# Designing a minibinder against a DUF1905 domain: which side chains suit which patch

The target is a DUF1905 domain-containing protein from Bacteroidota, and the binder is a 75-residue helical minibinder. All the structures here are computed models, and every effect on binding comes from a computed interface score, not an experiment.

Target sequence: MTEERLLTDKTAVLEKFRGKGGWTFVRLPEIAPKKNSPFGWVRVRGTIDHYKIRSYHLQSMGNGMLFLPVKAGIRNTLKKQAGDIVRIILYEDNTPTEIPEELKHCLQDVPGVYEAFLSYSNGEKKTLINWIYTAKTDKTKVERIVKTINEIHQKIK

Starting design: MNYFEKTFEELKRKLAKLSKKNRILFRDDFETLEELLEDVKSGDGDEEDKFNLDFVFRQFYREIERMAEEEKKEQ

This is the structural model for those sequences.
Amino acid sequence: MTEERLLTDKTAVLEKFRGKGGWTFVRLPEIAPKKNSPFGWVRVRGTIDHYKIRSYHLQSMGNGMLFLPVKAGIRNTLKKQAGDIVRIILYEDNTPTEIPEELKHCLQDVPGVYEAFLSYSNGEKKTLINWIYTAKTDKTKVERIVKTINEIHQKIK
Amino acid sequence: MNYFEKTFEELKRKLAKLSKKNRILFRDDFETLEELLEDVKSGDGDEEDKFNLDFVFRQFYREIERMAEEEKKEQ
């Protein structure tokens, strides 16, 4: 079962960054940055008023404080702008990257490679999977799988 | 390849030159960066989304360069 930890439930004022193209956001000083990463970003799901969000990221303001960007599409739906109040309910989003069964079996055929692949970040895993499975032919797909296996194997020797 | 894709590929190359220890520190944050890039590529990106991605690219560039300089001093 996925553990979903409540991070915040509060009302907040929408703010706008000064400068060209500045976005609208909510400050979240109550949420601790993720440990063991340079930026401490936290993946979240939840709601802004009645608008559901998933796989959204809290970003750092450069001083370690996290904030939630509130995109124009969301603001247009909610009929809200900077200066307005919203209710923010956020949970930590721990959904793992799914690995295609074909690729999993291929990675498992070479000792240590599957475990090494699992240790990659979710983003890096997604990038490799997308690269492999956008191949136009099965031959190219297989070549990309083999290249991936060889590169991982070289790194763990 | 547009500016954002080119910049992302440049960051990947710079990250790959760091030590294994430092590459691991960036793992989850780089996942986030790629998700932001995909949001912009999906065609729904507006000027705020592009500004946000560019802001994040600058943070990554600075931190990767900082780590590269620290590794250079240790040689």

The starting design faced the target with helices 2 and 3. In the middle, the binder's F26, F55 and F60 lay against a greasy, aromatic patch made by the target's W23, P38, F39 and W41. Around it, binder acids met target bases: D28 with K34, D39 with K71, and E48 with K16 and R75. At one end of helix 2, E31 and E34 sat near the target's S121 and G123. Each step below was tried on the best design so far, called the parent.

## 1. L25W, E34Q, E38V and E63A

Under these four replacements, interaction with the target was predicted to be favoured, and the variant became the new parent. On helix 2, W25 kept L25's contact with the target's N36 and P38 and added S37. Q34 gained hydrogen bonds to T127 and the backbone of E124, while V38 settled against K126, T127 and N130, where E38 had touched nothing steadily. On helix 3, A63 kept F39 but lost P38. The added contacts probably helped, but the four changes can't be separated.

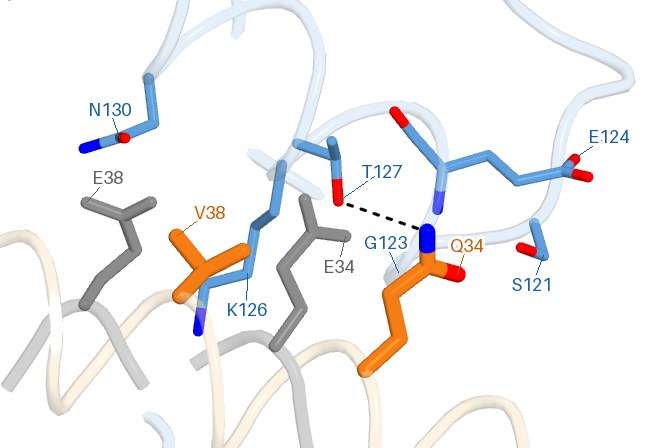
E34Q and E38V near the target's S121, G123, E124, K126, T127 and N130, with old side chains gray, new ones orange and target residues blue. Dashes in these pictures mark polar contacts in a single prediction; the discussion ignores those that don't recur across predictions.

## 2. E48M and F60L

Scoring this pair suggested much poorer binding to the target, so the parent stayed. Both positions are on helix 3. In the parent, E48 paired with the target's K16 and R75, and F60 lay across F39 and W41. Neither new side chain was placed reliably, so there are no new contacts to reason from. Losing a negative charge beside two bases is a likely cost, though F60L may share the blame.

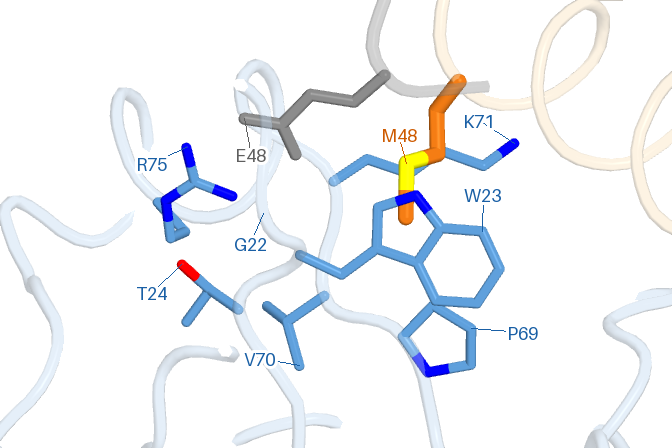
E48M beside the target's W23, T24, K71 and R75.

## 3. E31D and D49N

Benchmarked against the parent, this variant was predicted to rank about equally for binding, and the parent was kept. On helix 2, D31 formed hydrogen bonds to the target's S121 and to the backbone of N122 and G123, where E31 had only rested on S121. On helix 3, N49 nearly lost D49's contact with K71. One possible reading is that a polar gain was offset by the loss of a charge near a lysine.

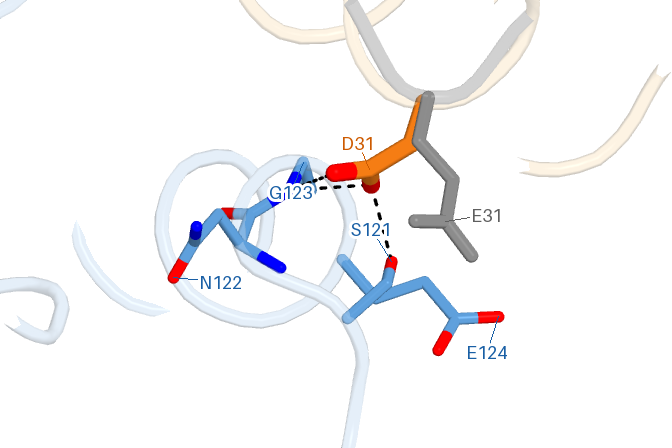
E31D beside the target's S121, N122, G123 and E124.

## 4. E31D and D39F

By prediction, this variant looked like a worse binder than the parent, which was retained. D31 made the same hydrogen bonds as in step 3. Further along helix 2, D39 had formed a salt bridge with the target's K126, whereas F39 only grazed K71. Phenylalanine can't replace a negative charge among lysines, which probably explains the drop, although the two changes were made together.

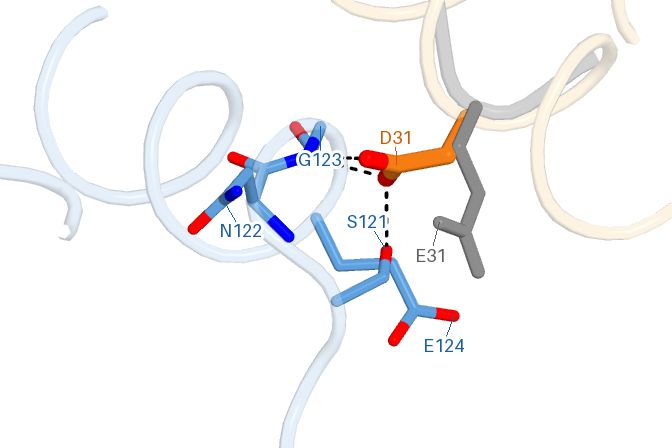
E31D beside the target's S121, N122, G123 and E124.

## 5. E31D and V56L

With this pair, the binder was predicted to hold the target more firmly, and the variant became the new parent. D31 again bonded to the target's S121 and the backbone of N122 and G123. On helix 3, L56 stayed against W41 as V56 had, and the binder's L33 now reached W41 too. A larger greasy side chain suits a tryptophan, but the gain can't be assigned to either replacement alone.

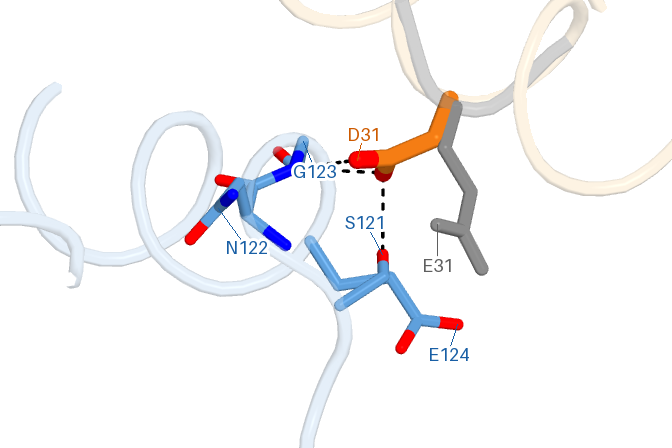
E31D beside the target's S121, N122, G123 and E124.

## 6. D28E and E48M

Under this variant, interaction with the target was predicted to be disfavoured, and the parent stayed in place. On helix 2, E28 kept D28's salt bridge with the target's K34. On helix 3, M48 gave up the salt bridge with R75 and leaned on W23 instead. Since the charge at 28 was preserved, the lost charge at 48 is the likelier cause, though the pair was not split.

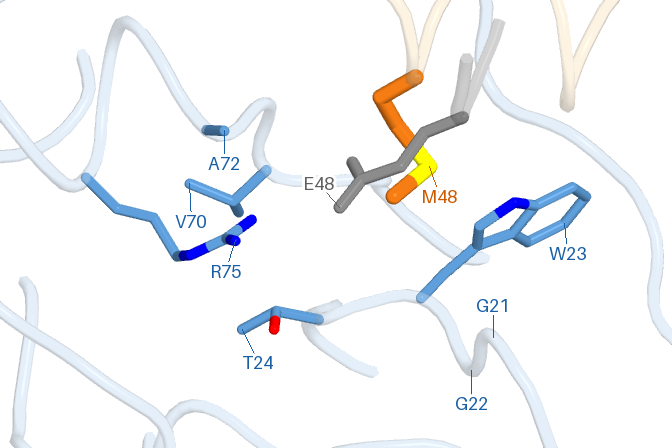
E48M beside the target's W23, T24, A72 and R75.

## 7. V38T

Scoring V38T suggested poorer binding to the target, so the parent was unchanged. This was a single replacement on helix 2. V38 had rested on the target's K126, T127 and N130; T38 kept K126 and N130 and made a hydrogen bond to T127. That extra bond did not pay off in the score. Perhaps the greasy surface of valine was worth more here than a hydroxyl.

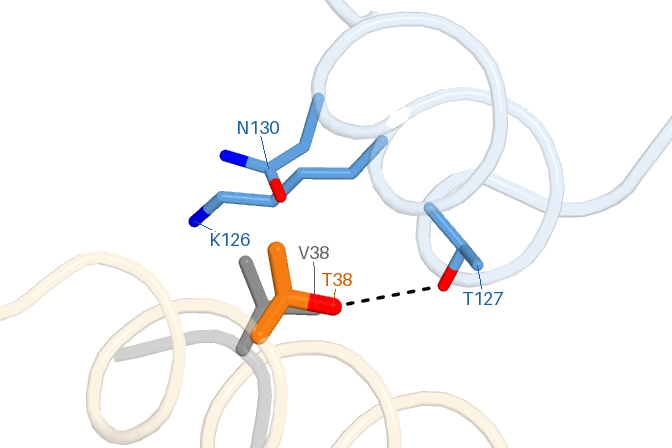
V38T beside the target's K126, T127 and N130.

## 8. L56Y and Q59N

Benchmarked against the parent, this variant was predicted to rank lower for binding and was not carried forward. Both positions are on helix 3. Y56 touched more of the target than L56 had, adding W23 and a hydrogen bond to the target's Q59 while keeping W41. The binder's N59 kept F39 but lost M61, including a hydrogen bond to its backbone. The shorter side chain at 59 may have cost more than the tyrosine gained.

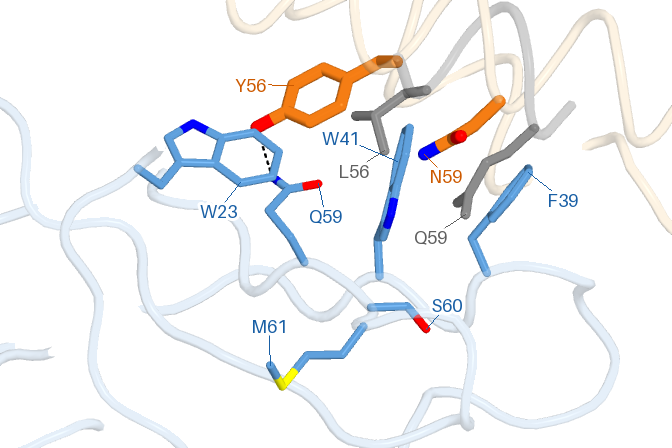
L56Y and Q59N beside the target's W23, F39, W41, Q59 and M61.

## 9. W25Y, E35Q, V38F and E48Q

This variant looked like a much worse binder than the parent by prediction, and the parent held its place. On helix 2, Y25 kept all of W25's neighbours, but Q35 lost the salt bridge with the target's R43 and its contacts with H57 and N122, and F38 kept only N130 of V38's three partners. On helix 3, Q48 swapped the salt bridge with R75 for contact with G21 and W23 and a hydrogen bond to the backbone of G22. Losing two charges that faced arginines probably hurt, but no single change can be blamed.

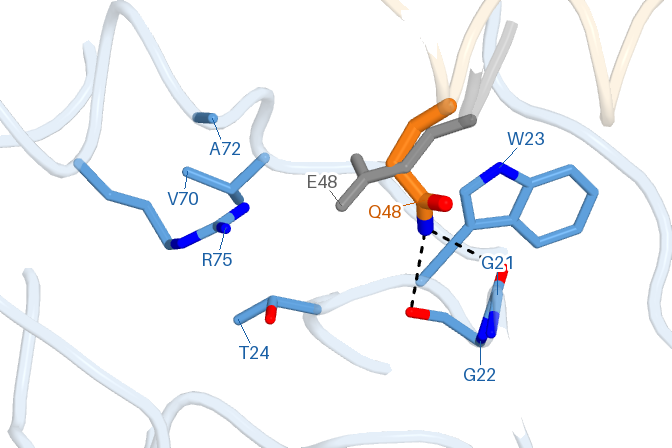
E48Q beside the target's G21, G22, W23 and R75.

## 10. F26M, E48Q, N52Q and F60H

With these four, the binder was predicted to hold the target less firmly, so the parent remained. On helix 2, M26 still rested on the target's P38. On helix 3, Q52 kept W23 and its hydrogen bond to the target's Q59, and H60 stayed on F39. Q48 lost the salt bridge with R75, gaining W23 and a hydrogen bond to the backbone of T24. The lost charge pairing is the clearest change, and so a plausible cause.

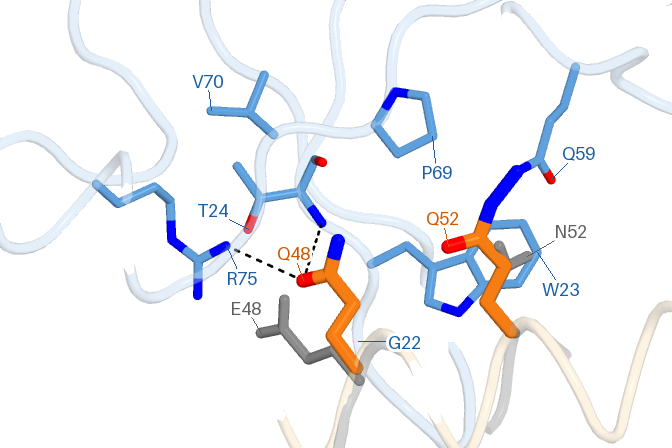
E48Q and N52Q beside the target's W23, T24, Q59 and R75.

## 11. D28F, D31N, L36Y and A63S

Under these replacements, interaction with the target was predicted to be strongly disfavoured, and the parent stayed. On helix 2, F28 lay against the target's K34 but lost D28's salt bridge. N31 kept touching S121 without D31's hydrogen bonds there and to the backbone of N122 and G123. Y36 found no steady partner, and S63 on helix 3 stayed on F39. The loss of two acids and their polar contacts is the likely problem, shared in unknown proportions.

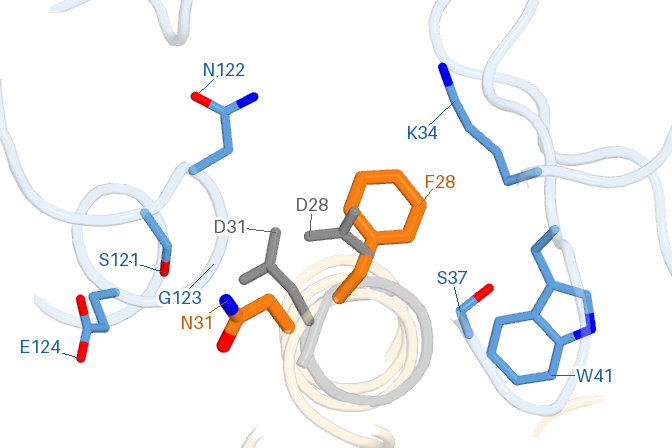
D28F and D31N beside the target's K34, S121, N122 and G123.

## 12. T32G

Scoring T32G suggested much better binding to the target, and it became the new parent. T32, on helix 2, had rested on the target's W41 and H57; G32 hardly met either. The direct contacts therefore don't explain the gain. Elsewhere, the binder's D29 gained a hydrogen bond to S37, D39 a salt bridge with K71, and E48 one with K16. Removing bulk may have let these neighbours settle better, but that is a guess.

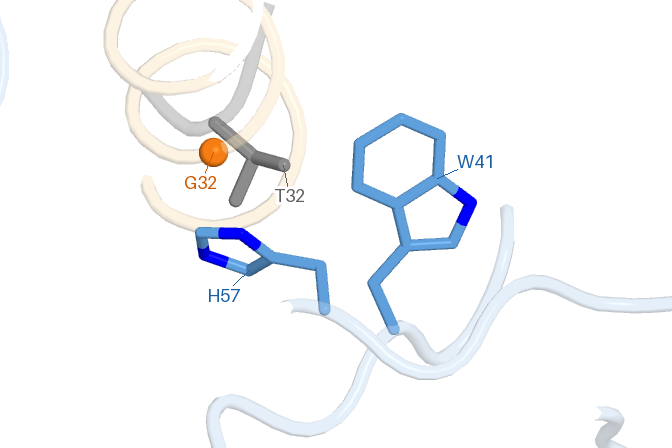
T32G beside the target's W41 and H57.

## 13. D44P and F51N

Benchmarked against the parent, this variant was predicted to rank about equally for binding, and the parent was kept. D44 is in a loop and touched nothing steadily, either before or after. On helix 3, F51 had rested on the target's G21, while N51 had no steady contact. A lone glycine offers little surface to grip, so F51 was probably contributing little.

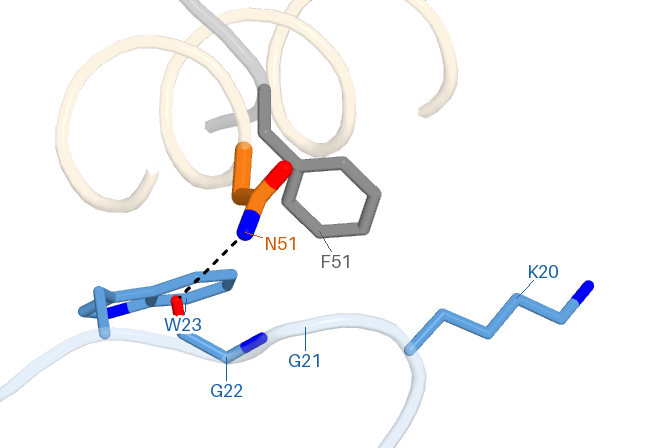
F51N beside the target's K20, G21, G22 and W23.

## 14. V38R and E48R

This variant looked like a worse binder than the parent by prediction, and it was set aside. On helix 2, R38 bonded to the target's T127 and the backbone of G123 but lost N130. On helix 3, R48 replaced salt bridges to K16 and R75 with hydrogen bonds to the backbone of K20, G21 and G22, and sat close to K16. Positive charge beside a basic patch is the probable fault, though both positions changed.

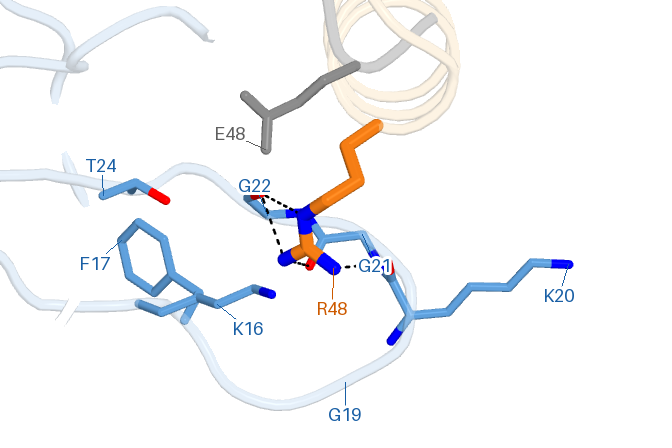
E48R beside the target's K16, K20, G21, G22 and T24.

## 15. F51N

With F51N alone, the binder was predicted to hold the target about as firmly, so the parent stayed. N51 again lost contact with the target's G21. Nearby, E48 gained hydrogen bonds to T24, while D29 lost its bond to S37. The result fits a small role for the side chain at 51.

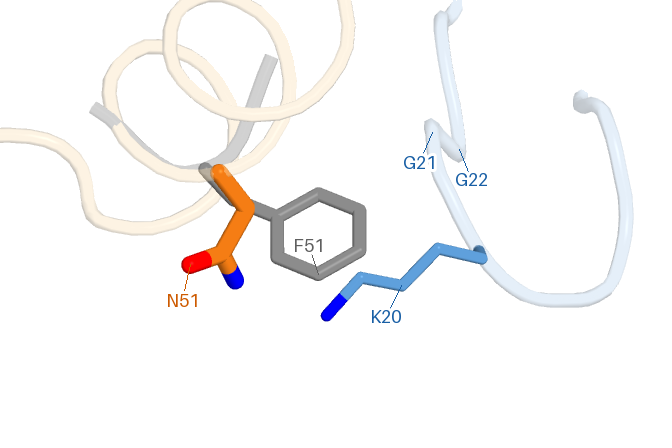
F51N beside the target's K20, G21 and G22.

## 16. F26M

Under F26M, interaction with the target was predicted to be essentially unaffected, and the parent was retained. On helix 2, M26 rested on the target's P38 just as F26 had. Both side chains are large and greasy, which probably explains the tie.

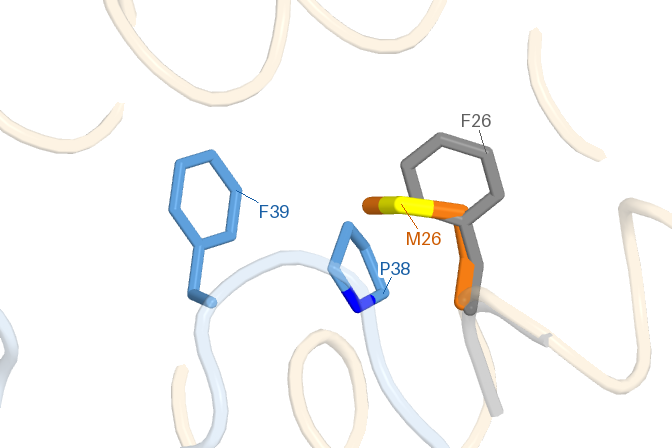
F26M beside the target's P38 and F39.

## 17. F26M and G43E

Scoring this pair suggested roughly unchanged binding to the target, leaving the parent as it was. M26 kept P38. E43, in a loop, only grazed the target's K71, probably too weak a meeting for its charge to matter much.

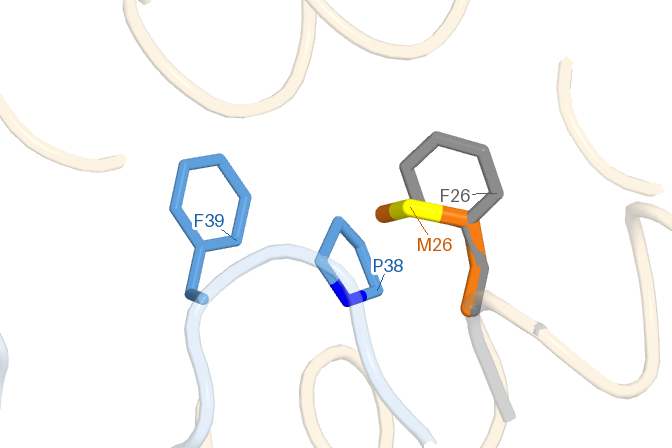
F26M beside the target's P38 and F39.

## 18. K6R and F51N

Benchmarked against the parent, this variant was predicted to rank about equally for binding, and the parent was kept. Position 6, on helix 1, touched nothing on the target with either side chain, and both are positively charged. N51 hardly met G21, in line with the earlier F51N results.

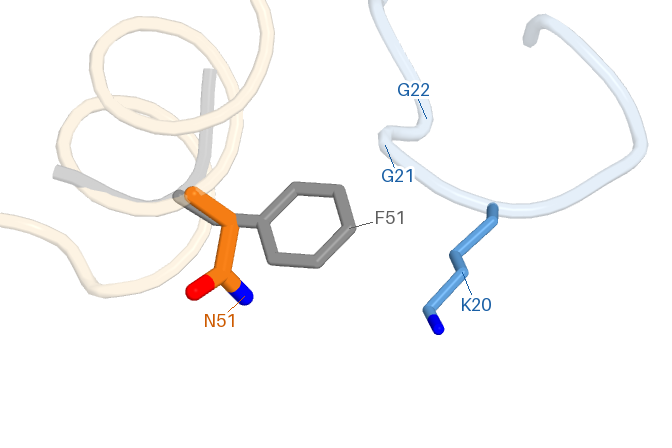
K6R was made together with F51N, shown here beside the target's K20, G21 and G22.

The overall best was therefore the step 12 design, carrying L25W, E31D, T32G, E34Q, E38V, V56L and E63A. It was predicted to bind far better than the start.

Final design: MNYFEKTFEELKRKLAKLSKKNRIWFRDDFDGLQELLVDVKSGDGDEEDKFNLDFLFRQFYRAIERMAEEEKKEQ

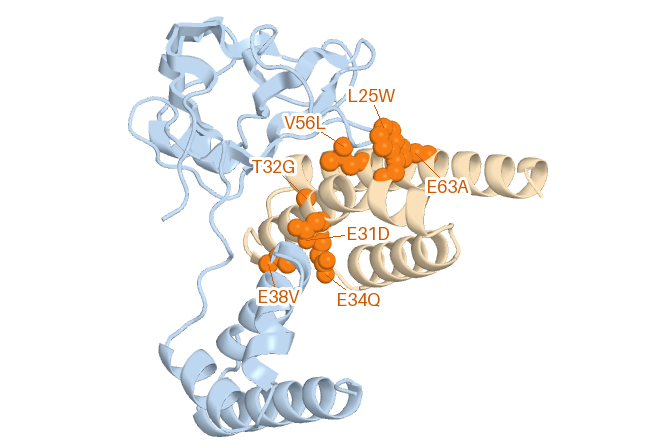
The whole final complex, with the target pale blue, the binder pale orange and the side chains that differ from the start as orange spheres.

## What this target wants from a binder

The predictions favor a greasy centre ringed by acids. Against the target's W23, P38, F39 and W41, use large nonpolar side chains at binder positions 25, 26, 55, 56 and 60. Methionine served as well as phenylalanine at 26, and leucine at 56 was part of a winning pair.

Keep acids facing the target's bases: D39 towards K71 and K126, E35 towards R43, and E48 towards K16 and R75. Every variant that replaced E48 scored worse, whether with methionine, glutamine or arginine, but always alongside other changes. Aspartate at 31 repeatedly reached S121 and the nearby backbone, though its own benefit was never isolated.

At 38, choose valine: threonine alone scored worse, and phenylalanine and arginine appeared only in losing combinations. At 32, choose glycine over threonine, the clearest single gain, even though its contacts don't explain it. Position 51 tolerates asparagine, so it is a reasonable place to change for other reasons.

Avoid removing acids near the target's lysines and arginines, putting positive charge beside K16, and judging a replacement by its new contacts alone: T38 gained a hydrogen bond and still scored worse.